# Mutating a minibinder against a cytidyltransferase-like domain

A tyrosine on one of the target's helices meets a phenylalanine and a leucine of the starting binder, in a site built from helices, loops and a short stretch of strand. The target is a cytidyltransferase-like domain-containing protein from the Terrabacteria group, possibly just one domain of it.

Target sequence: MIHGRFQPFHNGHLEYLRGAAERSDEVWIGITNPDPEHIKPEASDPLRHLPESNPFSYAERLLMVKAAAAEVGLEPGAVHVIPFPVNEPELWPAYVPEGVTQYLRLFSAWGGTKLDRLREAGYEVVILDEGAEKEISGADVRAALRDGGDWESLVPPGVARVVRELYDSLNVKPL

Starting 74-residue binder: MTREEAEELLDRLIEEQLEMSRRYHLFRAEVMASDPGSEDGKKLREDFVEFYEEKNKEEKKFAKFLPKILKLLQ

A model of the two together, with the target as the first chain:
Amino acid sequence: MIHGRFQPFHNGHLEYLRGAAERSDEVWIGITNPDPEHIKPEASDPLRHLPESNPFSYAERLLMVKAAAAEVGLEPGAVHVIPFPVNEPELWPAYVPEGVTQYLRLFSAWGGTKLDRLREAGYEVVILDEGAEKEISGADVRAALRDGGDWESLVPPGVARVVRELYDSLNVKPL
Amino acid sequence: MTREEAEELLDRLIEEQLEMSRRYHLFRAEVMASDPGSEDGKKLREDFVEFYEEKNKEEKKFAKFLPKILKLLQ
Repeated sequence: MIHGRFQPFHNGHLEYLRGAAERSDEVWIGITNPDPEHIKPEASDPLRHLPESNPFSYAERLLMVKAAAAEVGLEPGAVHVIPFPVNEPELWPAYVPEGVTQYLRLFSAWGGTKLDRLREAGYEVVILDEGAEKEISGADVRAALRDGGDWESLVPPGVARVVRELYDSLNVKPL
Repeated sequence: MTREEAEELLDRLIEEQLEMSRRYHLFRAEVMASDPGSEDGKKLREDFVEFYEEKNKEEKKFAKFLPKILKLLQ
């Protein structure tokens, strides 16, 4: 199993997914923060302070994740996309099957906290990568989307297609 | 319910969520294009707040219901 916010799913996430898919014939993909952020807009300026770090709905992220999974050569029946309430470990047995190996990348101290929580819940954890630096961040992709930069080079082709289909037909920007 | 019925229900629920997202982006664009000082612009902003809260409420319901459907498909 892998997990992330996927806001959006980018090429760094694809490498993460491939790391798990190389080690298993069946993969669970947990979309974290499945609920909308608790921000109440004000009628005087309702667009101010809308969530900039989580612009895509769960359903939009699901389409991106499914498109990315098709690129790693797994059969559609071998890929399971689930919501993953990362901050509520008591709910994990309701979402995640027992005995599913948890794959992590450790780029920060927060990754170490997730590692400890997964082990305490009884999951086997495999570290795929650790270090101080990510090659691609969700924030970089979101900035490129906002500013009209080269966001398409930062995401898998299937994800780029999903984003275009969702927003180009509406003549609007996601950010 | 059957596996096939659960798959059809899941597809329908995802389509409804995507339509909600579509309505959000269009409504946001309409608010951005309106005059905040006009009566119409003020009403659009009030209506957007109500829509945004309803959207969040519906997304939460979907997120709670989704695990039940996914268990039927496993």

All structures and effects on binding here come from computational prediction, and none is measured.

That tyrosine is target Y58. At the start, binder helix 1 lays I14 and L18 against the same target helix, while S21 hydrogen-bonds to target S57, and H25 to target E60 and Y167. Helix 2 runs from target P46 and L47 to the strand carrying I82 and P83. Each step mutates the working design, meaning the best one so far.

## Y to R at position 52

This variant is predicted to bind about as well as the starting design. On helix 2, Y52 rests against target P41 and L50, whereas arginine keeps only L50. The ring's contact with the proline therefore seems dispensable. The mutation is not kept.

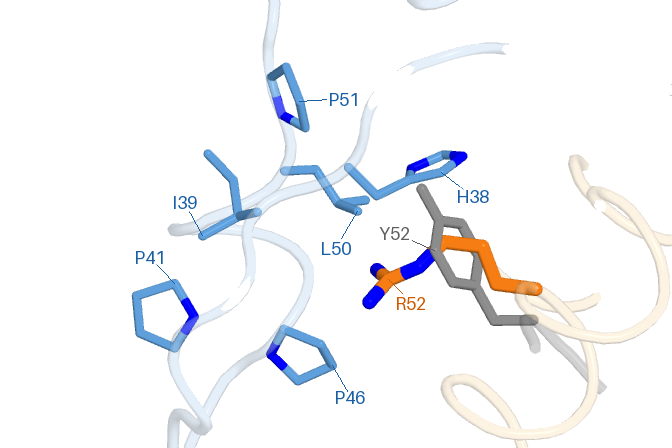
Y to R at position 52, with the old side chain gray, the new one orange and target residues, including P41 and L50, blue. The close-ups each come from a single predicted structure, whose polar contacts are dashed; the text follows the consensus of the predictions, so the two can differ.

## R to Y at position 22 and E to R at position 59

Introducing this pair sharply lowers predicted affinity. Beforehand, R22 on helix 1 touches target L170, and E59 on helix 2 touches target P36. The variant cannot be placed reliably on the target, so there are no new contacts to explain the loss. Both mutations are dropped.

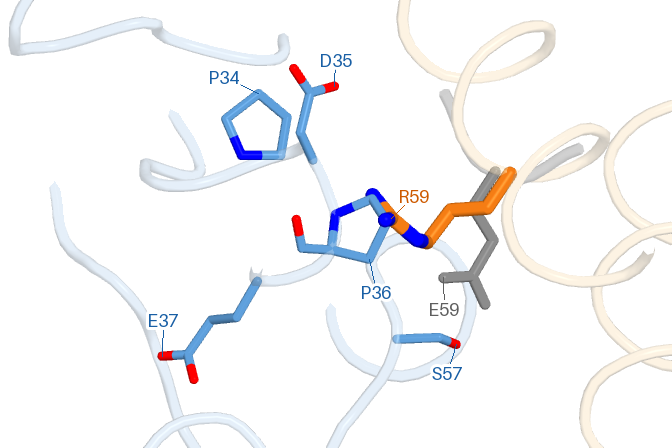
E to R at position 59, overlaid on the earlier design's pose near target D35, P36 and E37.

## A to L at position 63

Leucine here renders the binder more potent at binding in the prediction. A63 on helix 2 hardly reaches target P34 and D35, but leucine settles against both and against target Y58, probably filling space that a methyl group leaves empty. Elsewhere, binder R28 gains a hydrogen bond to the backbone of target K173. L63 enters the working design.

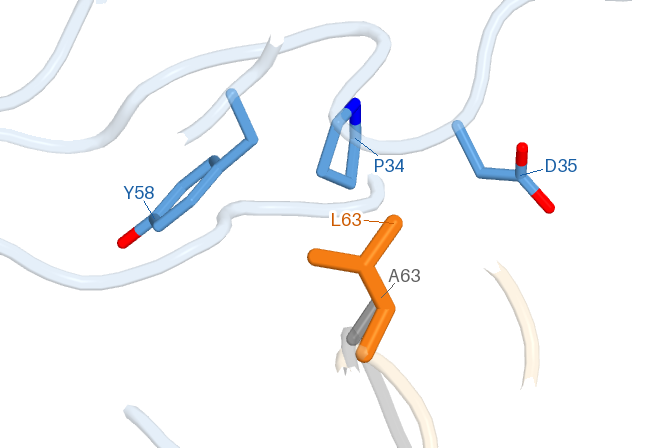
A to L at position 63, beside target P34, D35 and Y58.

## L to Y at position 70

With tyrosine, binding is predicted to be tighter than in the working design. L70, late in helix 2, touches only target I82. Tyrosine keeps that contact, adds target P83 and Y95, and hydrogen-bonds to the backbone of target V81. A broad ring with a polar tip plausibly suits a patch that offers both nonpolar side chains and an accessible backbone. Binder K60 also gains a salt bridge to target D35. Y70 is carried forward.

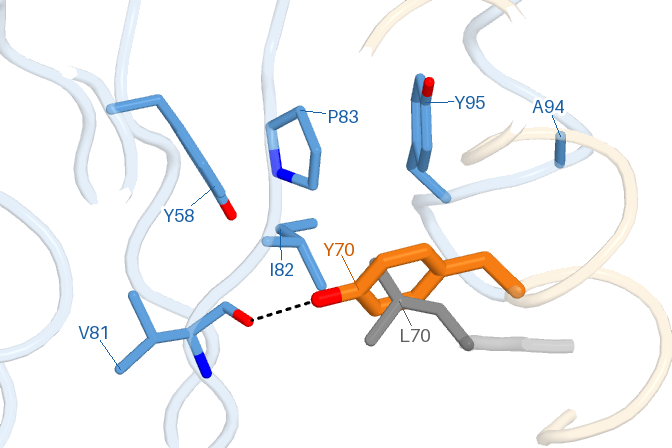
L to Y at position 70, with target V81, I82, P83 and Y95.

## V to E at position 31 and R to E at position 45

Introducing these two glutamates lowers modelled affinity. V31 on helix 1 loses target L47, and R45 on helix 2 loses target P46, with neither replacement finding a stable partner. Binder M32 and F48 also let go of this patch. The added negative charge may sit poorly against its nonpolar surface, though neither mutation can be blamed alone. The pair is discarded.

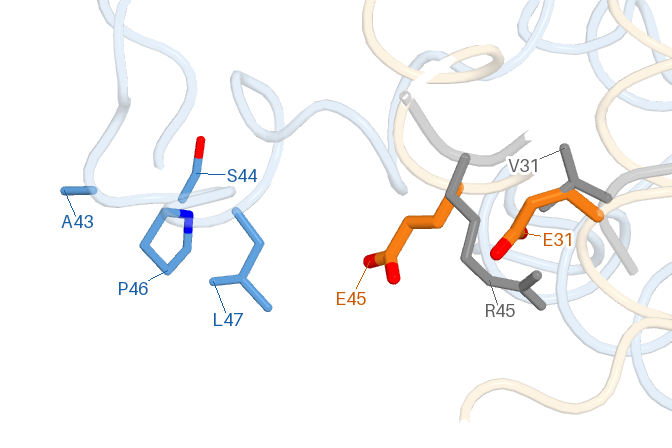
V to E at position 31 and R to E at position 45, near target P46 and L47.

## R to Y at position 45 and E to W at position 59

These helix 2 mutations render the binder neither more nor less potent in the model. Position 45 trades target P46 for E42 and R48. Position 59 gives up a hydrogen bond to the backbone of target Y58 and instead lies against that residue and target P36. The pose shifts, and binder H25 and R28 lose hydrogen bonds, so gains and losses may cancel. Neither mutation is kept.

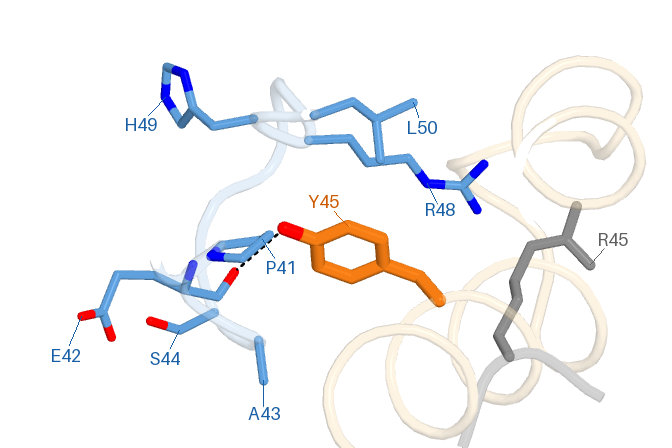
R to Y at position 45, with target E42 and R48.

## Q to L at position 74

Predicted binding is probably indistinguishable from that of the working design. The binder's terminal Q74 hydrogen-bonds to the backbone of target P93 and A94, while leucine leans on target A94 and P97. Nonpolar contact appears to make up for the lost bonds. Q74 stays.

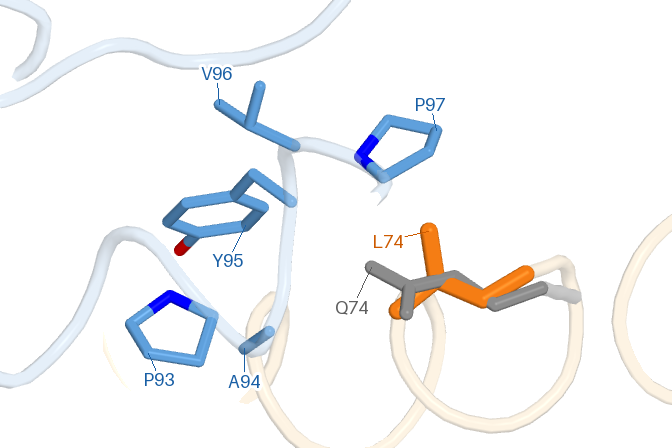
Q to L at position 74, beside target P93, A94 and P97.

## Q to F at position 17 and N to K at position 56

Introducing both mutations reduces computed affinity. On helix 1, Q17 only grazes target A59, whereas phenylalanine sits against target S57 and A59. On helix 2, N56 rests on target H38, which lysine scarcely reaches. Binder K60 loses its salt bridge, and binder F62 loses target Y58. These losses may outweigh what the new ring adds, and the pair is dropped.

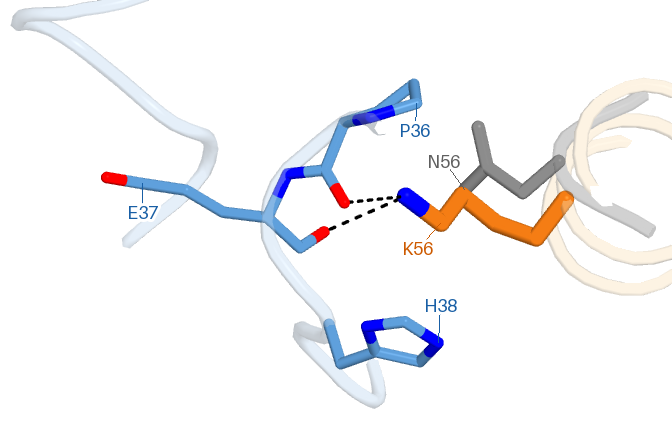
N to K at position 56, near target P36, E37 and H38.

## R to Y at position 22

Alone, this mutation leaves predicted binding potency about unchanged. Both side chains lie against target L170. The large loss in the earlier pairing therefore probably comes from arginine at position 59, or from the combination. R22 stays.

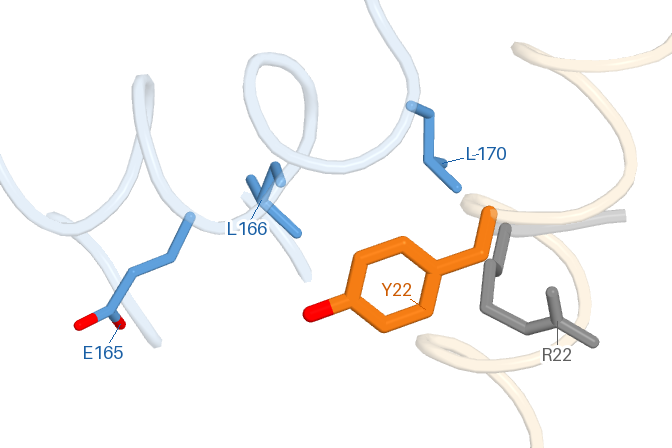
R to Y at position 22, with target E165, L166 and L170.

## E to M at position 46

The variant is expected to bind much like the working design. Either side chain at this helix 2 position merely brushes target A43, which suggests that its chemistry matters little to the interface. The mutation is not adopted.

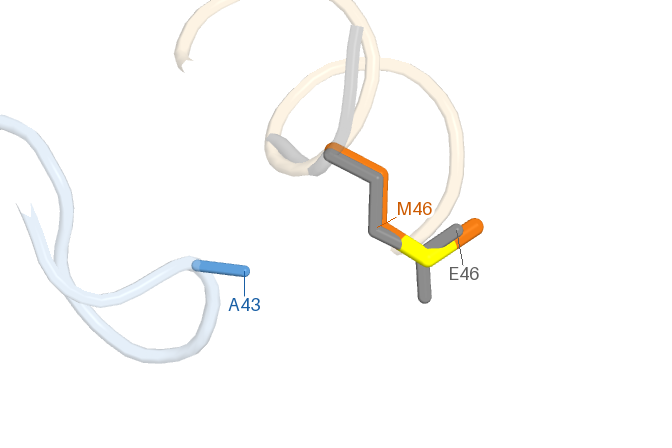
E to M at position 46, near target A43.

## P to V at position 67 and Y to E at position 70

Introducing this helix 2 pair greatly lowers predicted affinity. Position 67 keeps target Y95 and exchanges target L91 for P83. Glutamate at 70 retains only target I82, losing the backbone hydrogen bond and the ring's other contacts. Burying a carboxylate on a mostly nonpolar patch is a likely cost, consistent with the earlier gain from tyrosine, but valine's share is unknown. Both are discarded.

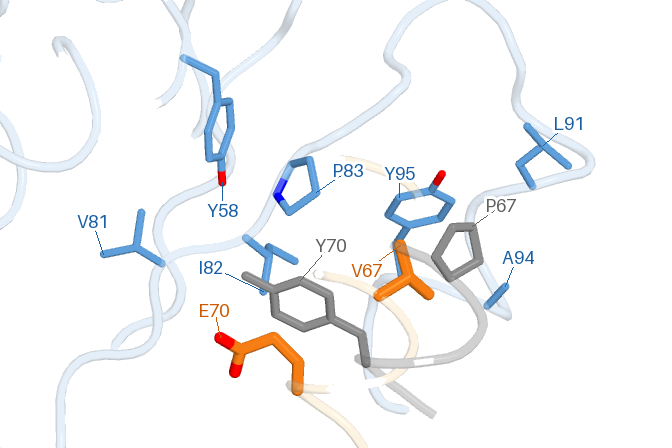
P to V at position 67 and Y to E at position 70, with target V81, I82, P83 and Y95.

## F to G at position 48

Glycine renders the binder less potent at binding in the model. F48 on helix 2 covers target P46, L47 and L50, while glycine only skims target H49. Binder V31 also loses target L47. The ring probably anchors this nonpolar cluster, and glycine may loosen the helix as well. F48 stays.

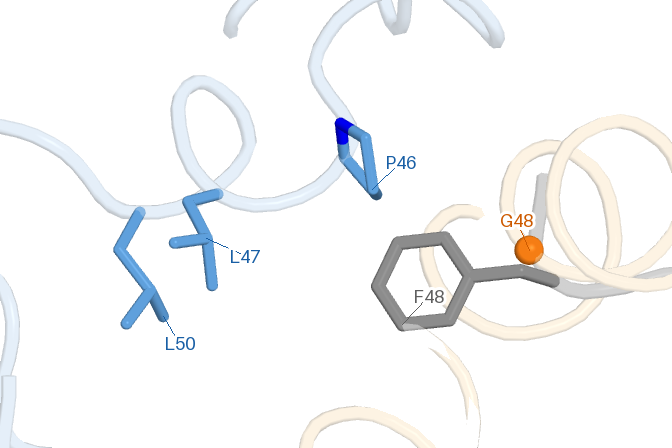
F to G at position 48, with target P46, L47 and L50.

## K to G at position 71

Modelled binding is hard to tell apart from that of the working design. K71, near the end of helix 2, touches target A94, and glycine forms a backbone-to-backbone hydrogen bond with the same residue. The lysine side chain seems to add little, but the working design retains it.

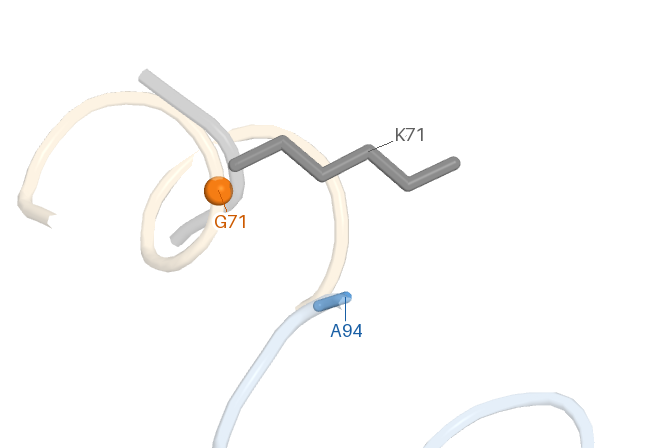
K to G at position 71, beside target A94.

## S to D at position 21 and M to E at position 32

Introducing these helix 1 mutations raises predicted affinity. Aspartate keeps serine's hydrogen bond to target S57 and its contact with target E60, despite bringing like charges together. Glutamate touches target L47, as methionine does. Binder I14 and L66 gain contact with target Y58, but the contacts at the mutated positions do not explain the improvement. Neither mutation is tested alone, and both are carried forward.

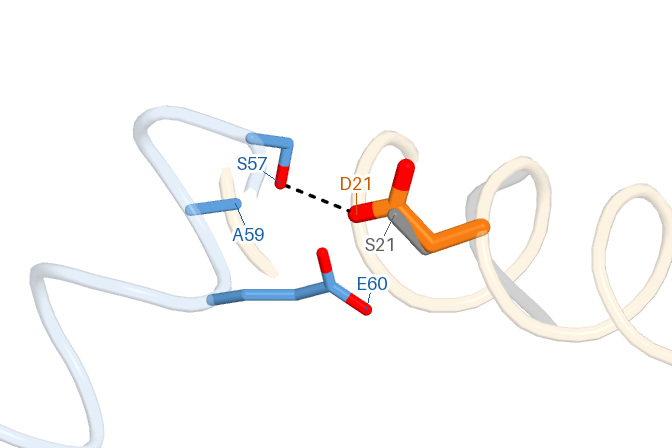
S to D at position 21, with target S57, A59 and E60.

## M to L at position 20

Leucine makes the binder neither stronger nor weaker in the prediction. Neither side chain at this helix 1 position keeps a lasting contact with the target, which probably explains the indifference. M20 stays.

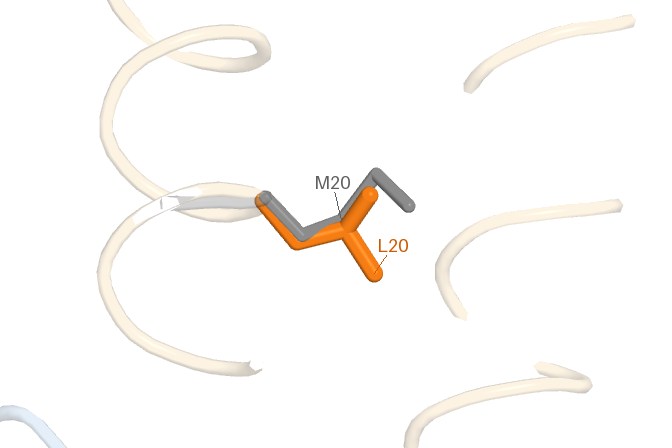
M to L at position 20, with no target residue near enough to draw.

## D to R at position 21 and Q to G at position 74

Binding is predicted to be looser than in the working design. Arginine forms a salt bridge with target E60 and a hydrogen bond to the backbone of target P55, but no longer hydrogen-bonds to target S57. Glycine loses the bonds to target P93 and A94 and, unlike leucine earlier, offers nothing in return. Either change could be responsible, so a new salt bridge is no guarantee of a gain. The pair is dropped.

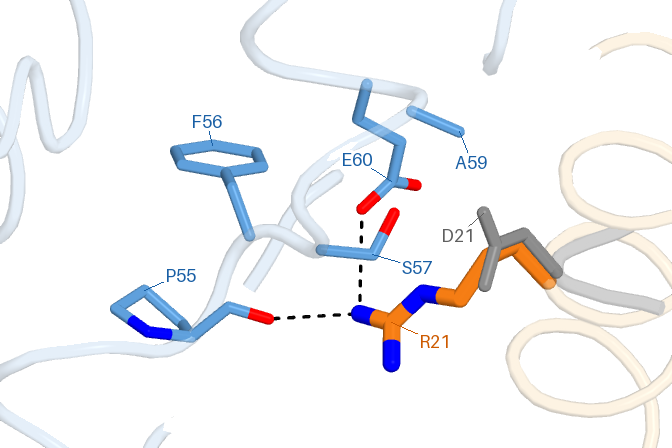
D to R at position 21, with target P55, S57 and E60.

## K to F at position 71

Introducing phenylalanine keeps computed affinity about the same. In this working design, K71 both touches target A94 and shares a backbone hydrogen bond with it, while phenylalanine makes only glancing contact. As with glycine, the position appears tolerant. The mutation is not kept.

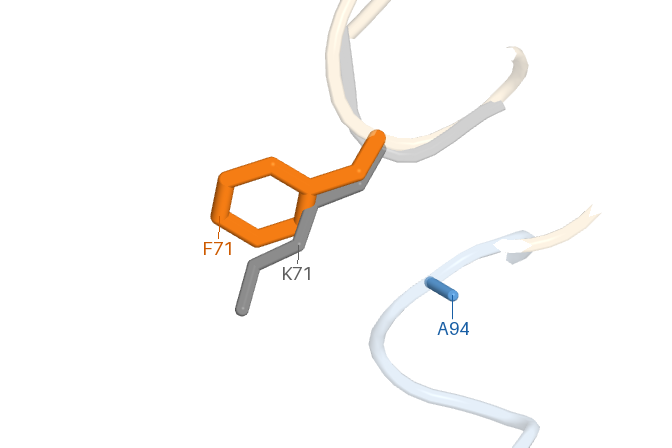
K to F at position 71, near target A94.

## The resulting design

The best design combines A to L at position 63, L to Y at position 70, S to D at position 21 and M to E at position 32. It is predicted to bind far better than the start, with a confidently modelled interface.

Final sequence: MTREEAEELLDRLIEEQLEMDRRYHLFRAEVEASDPGSEDGKKLREDFVEFYEEKNKEEKKFLKFLPKIYKLLQ

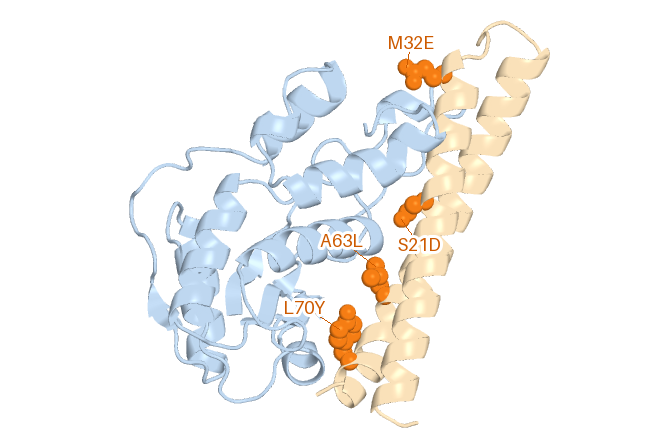
The final complex, with the target pale blue, the binder pale orange and side chains that differ from the start as orange spheres.

## What this target wants from a binder

On binder helix 2, the predictions favor large, mostly nonpolar side chains: phenylalanine at 48 over target P46, L47 and L50, leucine at 63 against target P34, D35 and Y58, and tyrosine at 70, which also bonds to the target's strand backbone.

On helix 1, they favor D21 and E32 as a pair, with D21 hydrogen-bonded to target S57. Nonpolar I14 and L18 and hydrogen-bonding H25 and R28 also carry the binder's side of the modelled interface, although no step tests them.

Binder positions 20, 22, 46, 52 and 71 tolerate the single mutations tried, and 74 accepts glutamine or leucine. The predictions disfavor glycine at 48 and, most strongly, the pairs containing R59 or E70. They also disfavor E31 with E45, F17 with K56, and R21 with G74, all of which give up existing contacts even as they form new ones.